# Substitutions in an antibody against a bacterial phasin domain

A lysine stands out from an alanine-rich helix on this target, a bacterial phasin domain-containing protein. Amid so many small side chains, it offers an antibody Fv both a positive charge and a long hydrocarbon stem.

Target sequence: MSGIDIDAIAGAMLAASKASLQQSWPKVKEYMSAEARKIALTFAQIETLKQQNKISETEAHVLFEMQKNASRAVLLAVKGMGMIAVEQAINAALGAVSEIVNGALGFALI

Starting Fv: VH: QVQLQESGPGLVKPSETLSVTCTVSGGSSSRSVYLYGWIRQPPGKGLEWIGSIFLSGSAYYNPSLKSRVTISVDTSKNQFSLKLSSVTAADTAVYYCARGPVTLDDPGSGSYWVIFDHWGQGTLVTVSS VL: DIQMTQSPSTLSASVGDSVTITCRASQSIDDDLAWYQQKPGKAPKLLIYKASNLHSGVPSRFSGSGSGTEFTLTISSLQPDDFATYYCQQSDGLLFTFGQGTKLEIK

Structure prediction before any mutation:
């Protein structure tokens, strides 16, 4: 089983994105929470596939970028959200977990 | 059991930079995401959070101190450090390092929690000429 | 910037009493509040997180309640070990603020 703890990853991402979003947080909170969990699940899936030798580093980056793009689109659909704020929130979220995720995978995904 | 230990200079002259290092030893889970923090307490006064950092280097600072504070991580040494510039007598305090997990609270609600459940013993840093 | 105000600043009580310490936030913090105990010369010790959850190893005579802006720590049946200073602490987007503290003294 994966060594990535989905709740720990999602929780850290959520905390960091709240710090970035400030006044925008109340209107995006539920969406950000759902997207943080989806991204954490994607990391766990990538780890599992890597341990099974079923995924390359290039394929892992594609899966991650696909999920990141999907999450960006969801957050941009929230009324009043702009591209800069969404990008900053996603980057803050990823920054909180990059060392743990990259360490678990053995290569720099984030 | 995780242990945190501060190492600091004891005495710093006014206008100089205060530097304290926390060494983390013992049980850390590769599955957990931890937040590492610096908290200070002037003698006879209350606690003041200075700032916190993730192992990635992503740092968060008390707005009242942000212009003078840098927190950094050296994962190869299991250390994180505090630098506070341009110190005055008001910066005399016991400096604590602390750590705690960050986790999602309830998946349905989308809330999280972060706590400082492990603390170092503290190190007194005095600012005096 | 969220301010946390504790009351009272000092509280005198006897062994066996029940006491309540309050913490007020300047704006809603939902349930993102922790309580710490600190004895002289020692680091703070976590008692309660998310307003009402007892941290591991904390006696059940400690309880926390509240949400939004008003929070309480209740210590029932005070023991000699409970005379200490208590701090509330909030987090708002990883920006932490402590209350000023409540010193619980033996009467």
């Amino acid at each position: 089983m994966s060594g990535i703890d989905i709740d720990a990853i999602a929780g850290a991402m959520l905390a960091a994105s709240k710090a970035s979003l400030q006044q925008s947080w109340p209107k995006v909170k539920e969406y950000m929470s759902a997207e943080a969990r989806k991204i954490a699940l994607t990391f766990a899936q990538i780890e599992t596939l890597k341990q099974q030798n079923k995924i390359s580093e290039t394929e892992a980056h594609v899966l991650f970028e696909m999920q990141k793009n999907a999450s960006r689109a969801v957050l941009l659909a929230v009324k009043g959200m702009g591209m800069i704020a969404v990008e900053q929130a996603i980057n803050a979220a990823l920054g909180a977990v990059s060392e743990i995720v990259n360490g678990a995978l053995g290569f720099a995904l984030i | 059991q995780v242990q945190l230990q501060e190492s600091g200079p004891g005495l710093v002259k006014p206008s100089e930079t205060l530097s304290v290092t926390c060494t983390v030893s013992g049980g850390s889970s590769s599955r957990s995401v931890y937040l590492y923090g610096w908290i200070r307490q002037p003698p006879g006064k209350g606690l003041e959070w200075i700032g916190s950092i993730f192992l990635s280097g992503s740092a968060y600072y008390n707005p009242s101190l942000k212009s003078r504070v840098t927190i950094s991580v050296d994962t190869s040494k299991n250390q994180f450090s505090l630098k506070l510039s341009s110190v005055t007598a008001a910066d005399t305090a016991v400096y604590y390092c602390a750590r705690g997990p960050v986790t999602l609270d309830d998946p349905g609600s989308g809330s999280y929690w972060v706590i400082f459940d492990h603390w170092g013993q503290g190190t007194l840093v005095t600012v005096s000429s | 910037d969220i301010q946390m105000t504790q009351s009272p600043s000092t509280l005198s009580a006897s062994v066996g009493d029940s006491v309540t310490i309050t913490c007020r936030a300047s704006q809603s913090i939902d349930d993102d509040l922790a309580w710490y105990q600190q004895k002289p010369g020692k680091a703070p010790k976590l008692l309660i997180y998310k307003a009402s959850n007892l941290h591991s190893g904390v006696p059940s005579r400690f309880s926390g309640s509240g949400s939004g802006t008003e929070f309480t720590l209740t210590i029932s049946s005070l023991q000699p070990d409970d005379f200490a200073t208590y701090y509330c602490q909030q987090s708002d987007g990883l920006l932490f603020t402590f209350g000023q503290g409540t010193k619980l003294e033996i009467k």

All structures and binding outcomes here are computational estimates, and none has been measured. Antibody residues are marked HC (heavy chain) or LC (light chain), unmarked residues are the target's, and numbering runs sequentially along each chain.

That lysine, K18, initially forms salt bridges with LC D32 and LC D92. CDR-H3 lies along the same helix, while CDR-H2 reaches across to G95, A96 and E99. Each mutant is built on, and compared with, the best design so far, called the working design.

## HC Y112F

HC Y112F is predicted to impair binding severely. The CDR-H3 tyrosine rests against L14, A15 and K18, but with phenylalanine the complex cannot be modelled reliably. Only a hydroxyl is removed, so that group appears to matter, although the contacts do not reveal why.

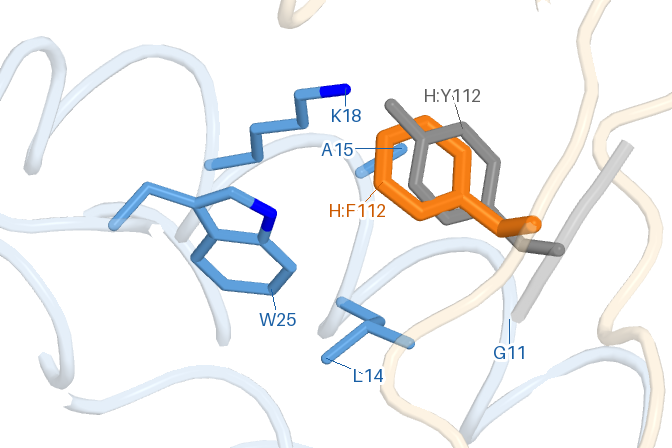
HC Y112F near target G11, L14, A15, K18 and W25, with the old side chain gray, the new one orange and target residues blue. Dashes in these pictures mark polar contacts in a single prediction; only those that persist from model to model count as bonds in the text.

## HC F54M + HC Y60F

The HC F54M + HC Y60F mutant is a far poorer predicted binder. The original CDR-H2 rings cover alanines, HC F54 at A96 and HC Y60 at A16 and A19. No dependable pose emerges for the mutant, so the loss could reflect the missing ring, the missing hydroxyl or both.

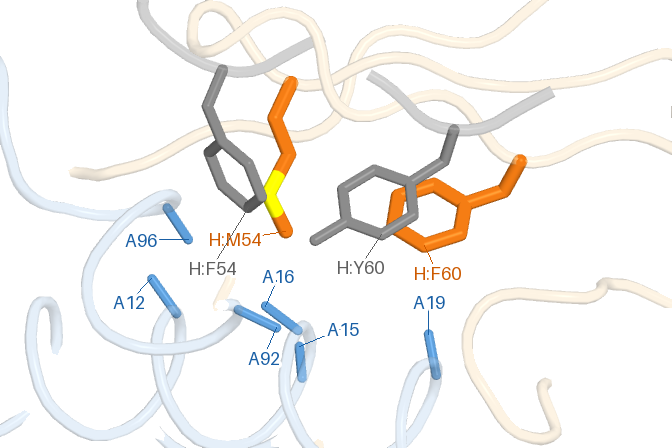
HC F54M + HC Y60F among target A12, A15, A16, A19, A92 and A96.

## HC G110A

HC G110A is predicted to improve binding. The CDR-H3 glycine only grazes L14 and S33. Alanine also brushes W25 and E30, and the neighboring HC S109 backbone gains a hydrogen bond to S33. The methyl group may steady the loop against the target. This mutant becomes the working design.

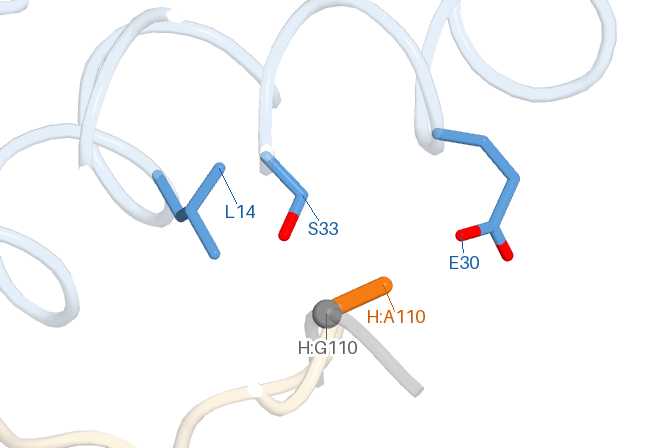
HC G110A beside target L14, E30 and S33.

## HC S29D + LC D92Y

HC S29D + LC D92Y leaves predicted binding about the same. Neither residue at HC 29 in CDR-H1 holds a lasting contact. In CDR-L3, tyrosine trades the salt bridge for packing against K18, while LC D30 picks up a salt bridge to that lysine, perhaps compensating. HC R31 also gains a hydrogen bond to the I4 backbone. The pair is not kept.

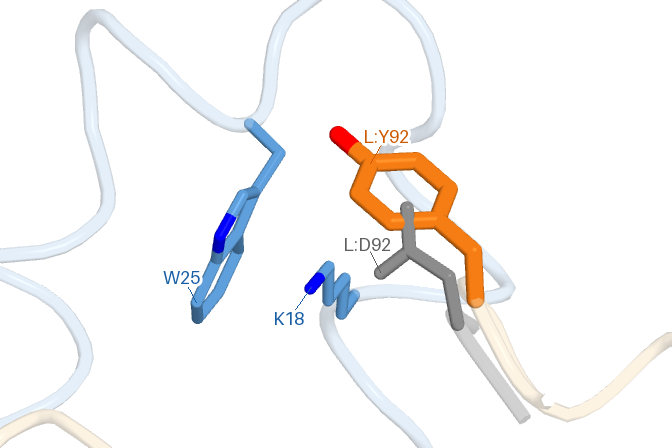
LC D92Y with target K18 and W25.

## HC G108P + LC G93I

Together, HC G108P + LC G93I are predicted to impair binding greatly. Proline loses the CDR-H3 glycine's faint contacts with D7 and S33, while isoleucine in CDR-L3 turns a light touch on K18 and A19 into packing. Proline's restricted backbone may distort its loop, but the effects cannot be separated, and both glycines stay.

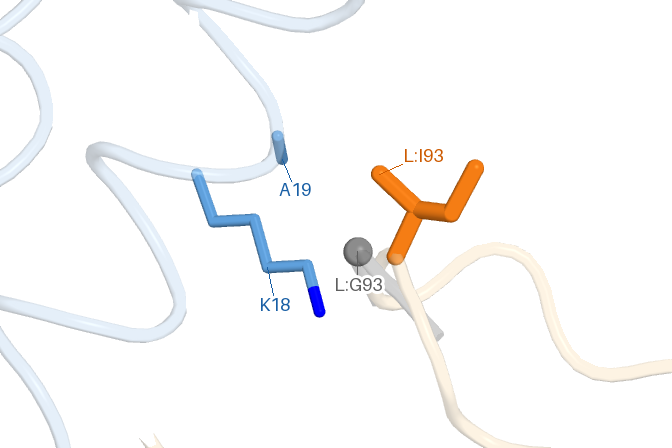
LC G93I next to target K18 and A19.

## HC S32G

With HC S32G, predicted binding is essentially unchanged. Serine and glycine both just skim A8 and I100, suggesting that this CDR-H1 side chain contributes little. The serine stays.

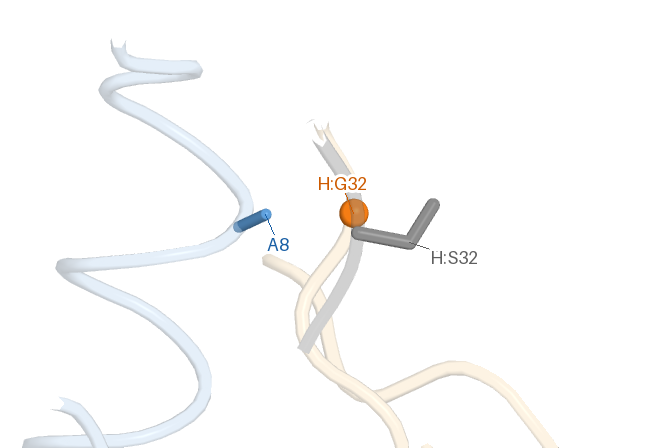
HC S32G near target A8.

## HC S111T + HC Y112N

HC S111T + HC Y112N gives a much poorer predicted binder and is discarded. Threonine, like serine, only grazes L14. Asparagine keeps the tyrosine's packing with G11, L14 and A15 and adds hydrogen bonds to the G11 and A15 backbone, but no longer reaches K18. Taken with HC Y112F, this suggests the site needs both ring and hydroxyl, though threonine may share the blame.

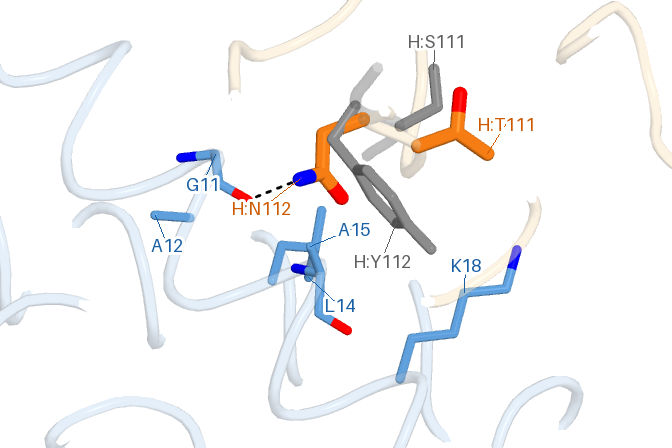
HC S111T + HC Y112N along target G11, A12, L14, A15 and K18.

## HC Y60D

HC Y60D is predicted to impair binding sharply. Tyrosine covers A19, which the short aspartate hardly reaches, and the backbone hydrogen bond between HC L104 and D7 also disappears. A carboxylate is probably a poor match for this nonpolar patch. The tyrosine remains.

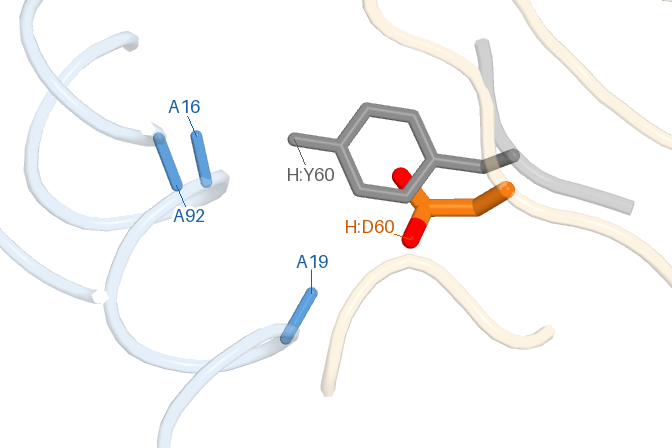
HC Y60D facing target A16, A19 and A92.

## HC S58Q + LC D92Y

HC S58Q + LC D92Y yields a better predicted binder. In the working design, the CDR-H2 serine only skims G95 and A96. The longer glutamine lies against A92 and G95 and hydrogen-bonds to the A92 backbone. LC Y92 again leans on K18 as LC D30 gains a salt bridge there.

Since LC D92Y made little difference alongside HC S29D, the added reach at HC 58 is the likelier cause, though it is not tested alone. Both substitutions carry forward.

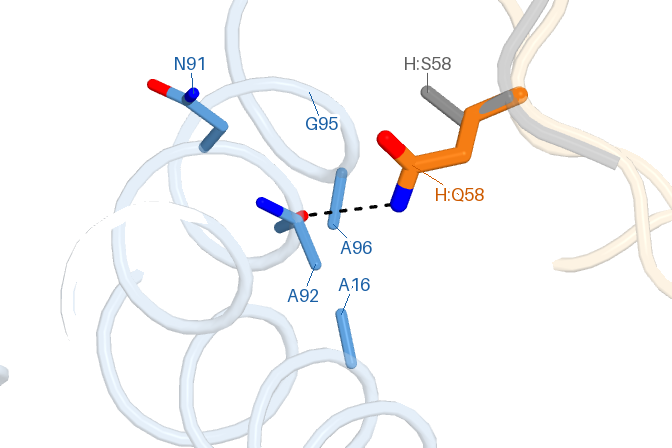
HC S58Q with target A16, N91, A92, G95 and A96.

## HC L55V + LC L94I

A large drop in predicted binding follows HC L55V + LC L94I. Valine in CDR-H2 still meets E99, but isoleucine in CDR-L3 keeps A15 and loses A19. Also gone are the LC D30 salt bridge and the contacts of HC P107 with D7 and HC Y112 with G11. Branching close to the backbone may shift how the Fv sits. Both leucines stay.

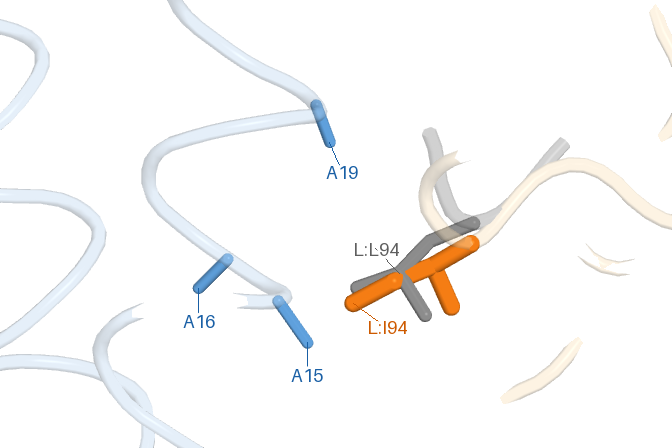
LC L94I beside target A15, A16 and A19.

## HC F54Y + HC S56F

HC F54Y + HC S56F is predicted to impair binding heavily and is dropped. Tyrosine retains A96 and adds packing and a hydrogen bond to the backbone at A12. Phenylalanine leans on E99 but forfeits the serine's hydrogen bond to the G95 backbone. Although HC A110 gains contact with K29, HC Q58 loses A92 and HC R31 loses its hydrogen bond to S2. The extra bulk may crowd CDR-H2 out of position.

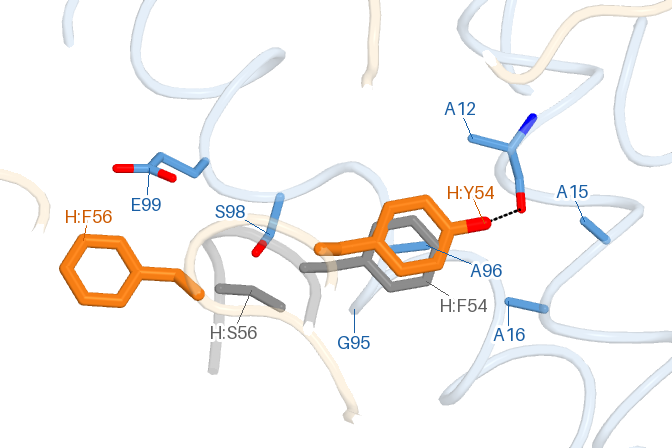
HC F54Y + HC S56F among target A12, A15, A16, G95, A96, S98 and E99.

## HC T103Y

HC T103Y makes a poorer predicted binder. The CDR-H3 threonine hydrogen-bonds to the D7 backbone, whereas tyrosine merely brushes G11. HC L104 loses its own hydrogen bond to D7, and HC R31 lets go of S2 and D5, though HC A110 gains K29. The ring seems too large for this close approach, so threonine stays.

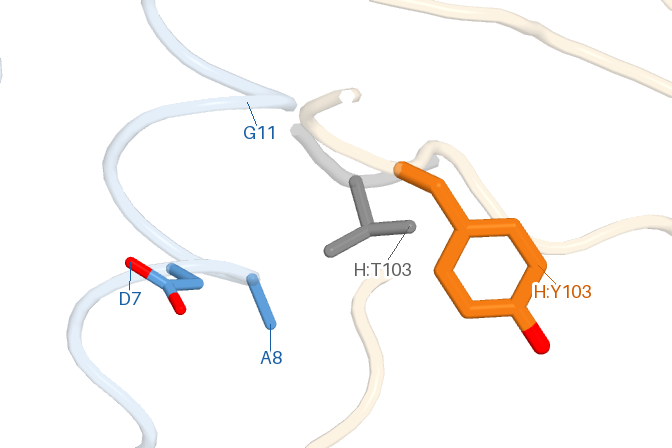
HC T103Y near target D7, A8 and G11.

## HC G108V + HC W113I

HC G108V + HC W113I is predicted to improve binding. Neither CDR-H3 position does much directly: valine grazes E30 where glycine grazed S33 and R37, and HC 113 has no persistent contact before or after.

Nearby, the HC P107 backbone gains a hydrogen bond to S33, and HC A110 settles against W25 and K29, while HC L104 gives up A10 and HC P107 gives up D7. The loop appears to reseat, through either substitution or both. This becomes the working design.

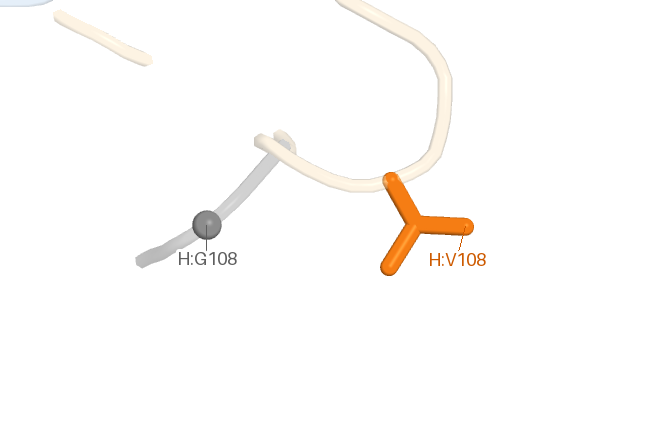
HC G108V, with the old binder laid onto the new pose and no target residue close enough to be drawn.

## HC L104V + LC Y92S

HC L104V + LC Y92S has little effect on predicted binding. Valine keeps the packing and backbone hydrogen bond with D7, which may be what matters most here, but loses G11 and R37. Serine replaces the tyrosine's packing against K18 with a hydrogen bond. Neither is adopted.

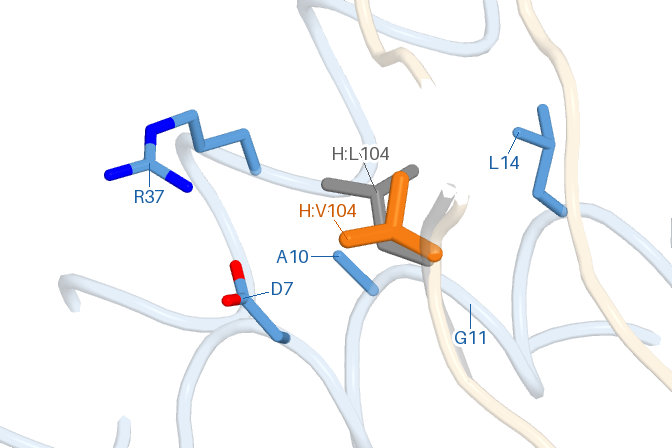
HC L104V with target D7, A10, G11, L14 and R37.

## HC L55S + HC L104I

HC L55S + HC L104I is a comparable predicted binder. Serine stays against E99 and adds a hydrogen bond to it, so leucine seems dispensable there. Isoleucine loses R37 but preserves G11 and the D7 contacts, including the backbone hydrogen bond. The working design stands.

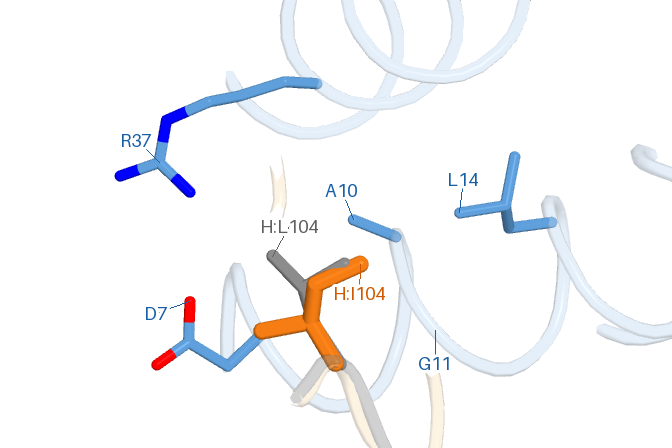
HC L104I with target D7, A10, G11, L14 and R37.

## HC Q58I + LC G93F

Predicted binding holds roughly steady with HC Q58I + LC G93F. Isoleucine keeps G95 but gives up the glutamine's packing and hydrogen bond at A92. Phenylalanine spreads over K18, A19 and Q22, where glycine made at most slight contact. Gain and loss may cancel, or both may be minor. The pair is not kept.

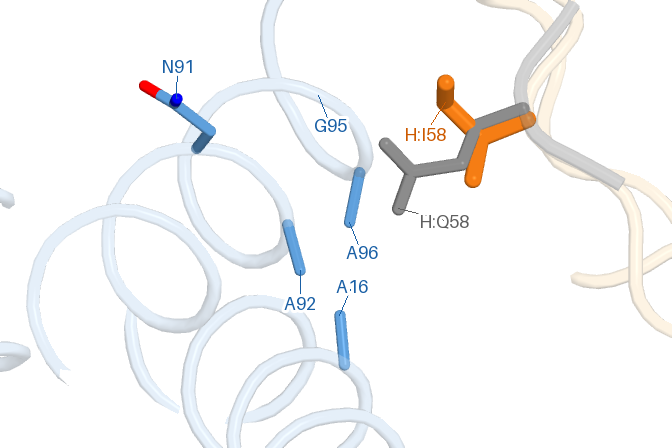
HC Q58I with target A16, N91, A92, G95 and A96.

## The final design

The best design combines HC S58Q + HC G108V + HC G110A + HC W113I + LC D92Y. It is a far better predicted binder than the starting Fv, with a confidently modelled interface.

Final Fv: VH: QVQLQESGPGLVKPSETLSVTCTVSGGSSSRSVYLYGWIRQPPGKGLEWIGSIFLSGQAYYNPSLKSRVTISVDTSKNQFSLKLSSVTAADTAVYYCARGPVTLDDPVSASYIVIFDHWGQGTLVTVSS VL: DIQMTQSPSTLSASVGDSVTITCRASQSIDDDLAWYQQKPGKAPKLLIYKASNLHSGVPSRFSGSGSGTEFTLTISSLQPDDFATYYCQQSYGLLFTFGQGTKLEIK

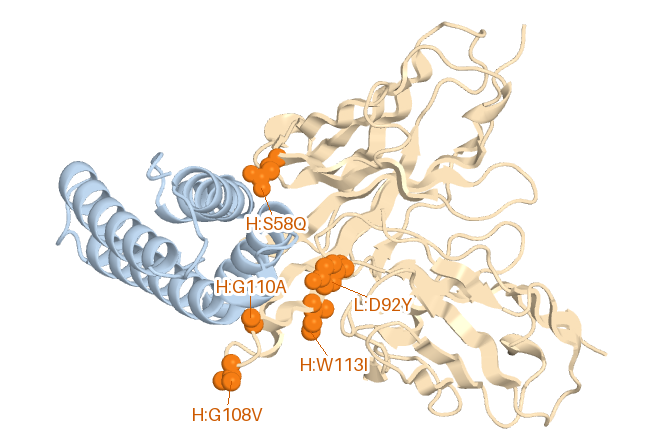
The final complex, with the target pale blue, the binder pale orange and side chains that differ from the start as orange spheres.

## What this target wants

The predictions favor broad coverage of the alanine-rich helix: tyrosine at HC 112 over G11 through K18, with tyrosine at HC 60 and leucine at LC 94 against A19. K18 pairs with the acidic LC D30 and LC D32, while LC 92 appears to accept aspartate, tyrosine or serine.

Exposed target backbone suits well-placed polar groups: HC R31 at S2, HC S56 at G95 and HC T103 at D7. HC 104 holds D7 through its own backbone and tolerates leucine, valine or isoleucine. Around G95 and A96, the favored design keeps phenylalanine at HC 54 and a side chain longer than serine at HC 58. In CDR-H3, alanine at HC 110 is favored, as is the pairing of valine at HC 108 with isoleucine at HC 113.

The predictions argue against removing the HC Y112 hydroxyl, putting aspartate at HC 60 or placing a bulky ring at HC 103. Proline at HC 108, phenylalanine at HC 56 and isoleucine at LC 94 also warrant caution, though each appears only within a pair. New contacts seem to help little when they displace those already holding the Fv in place.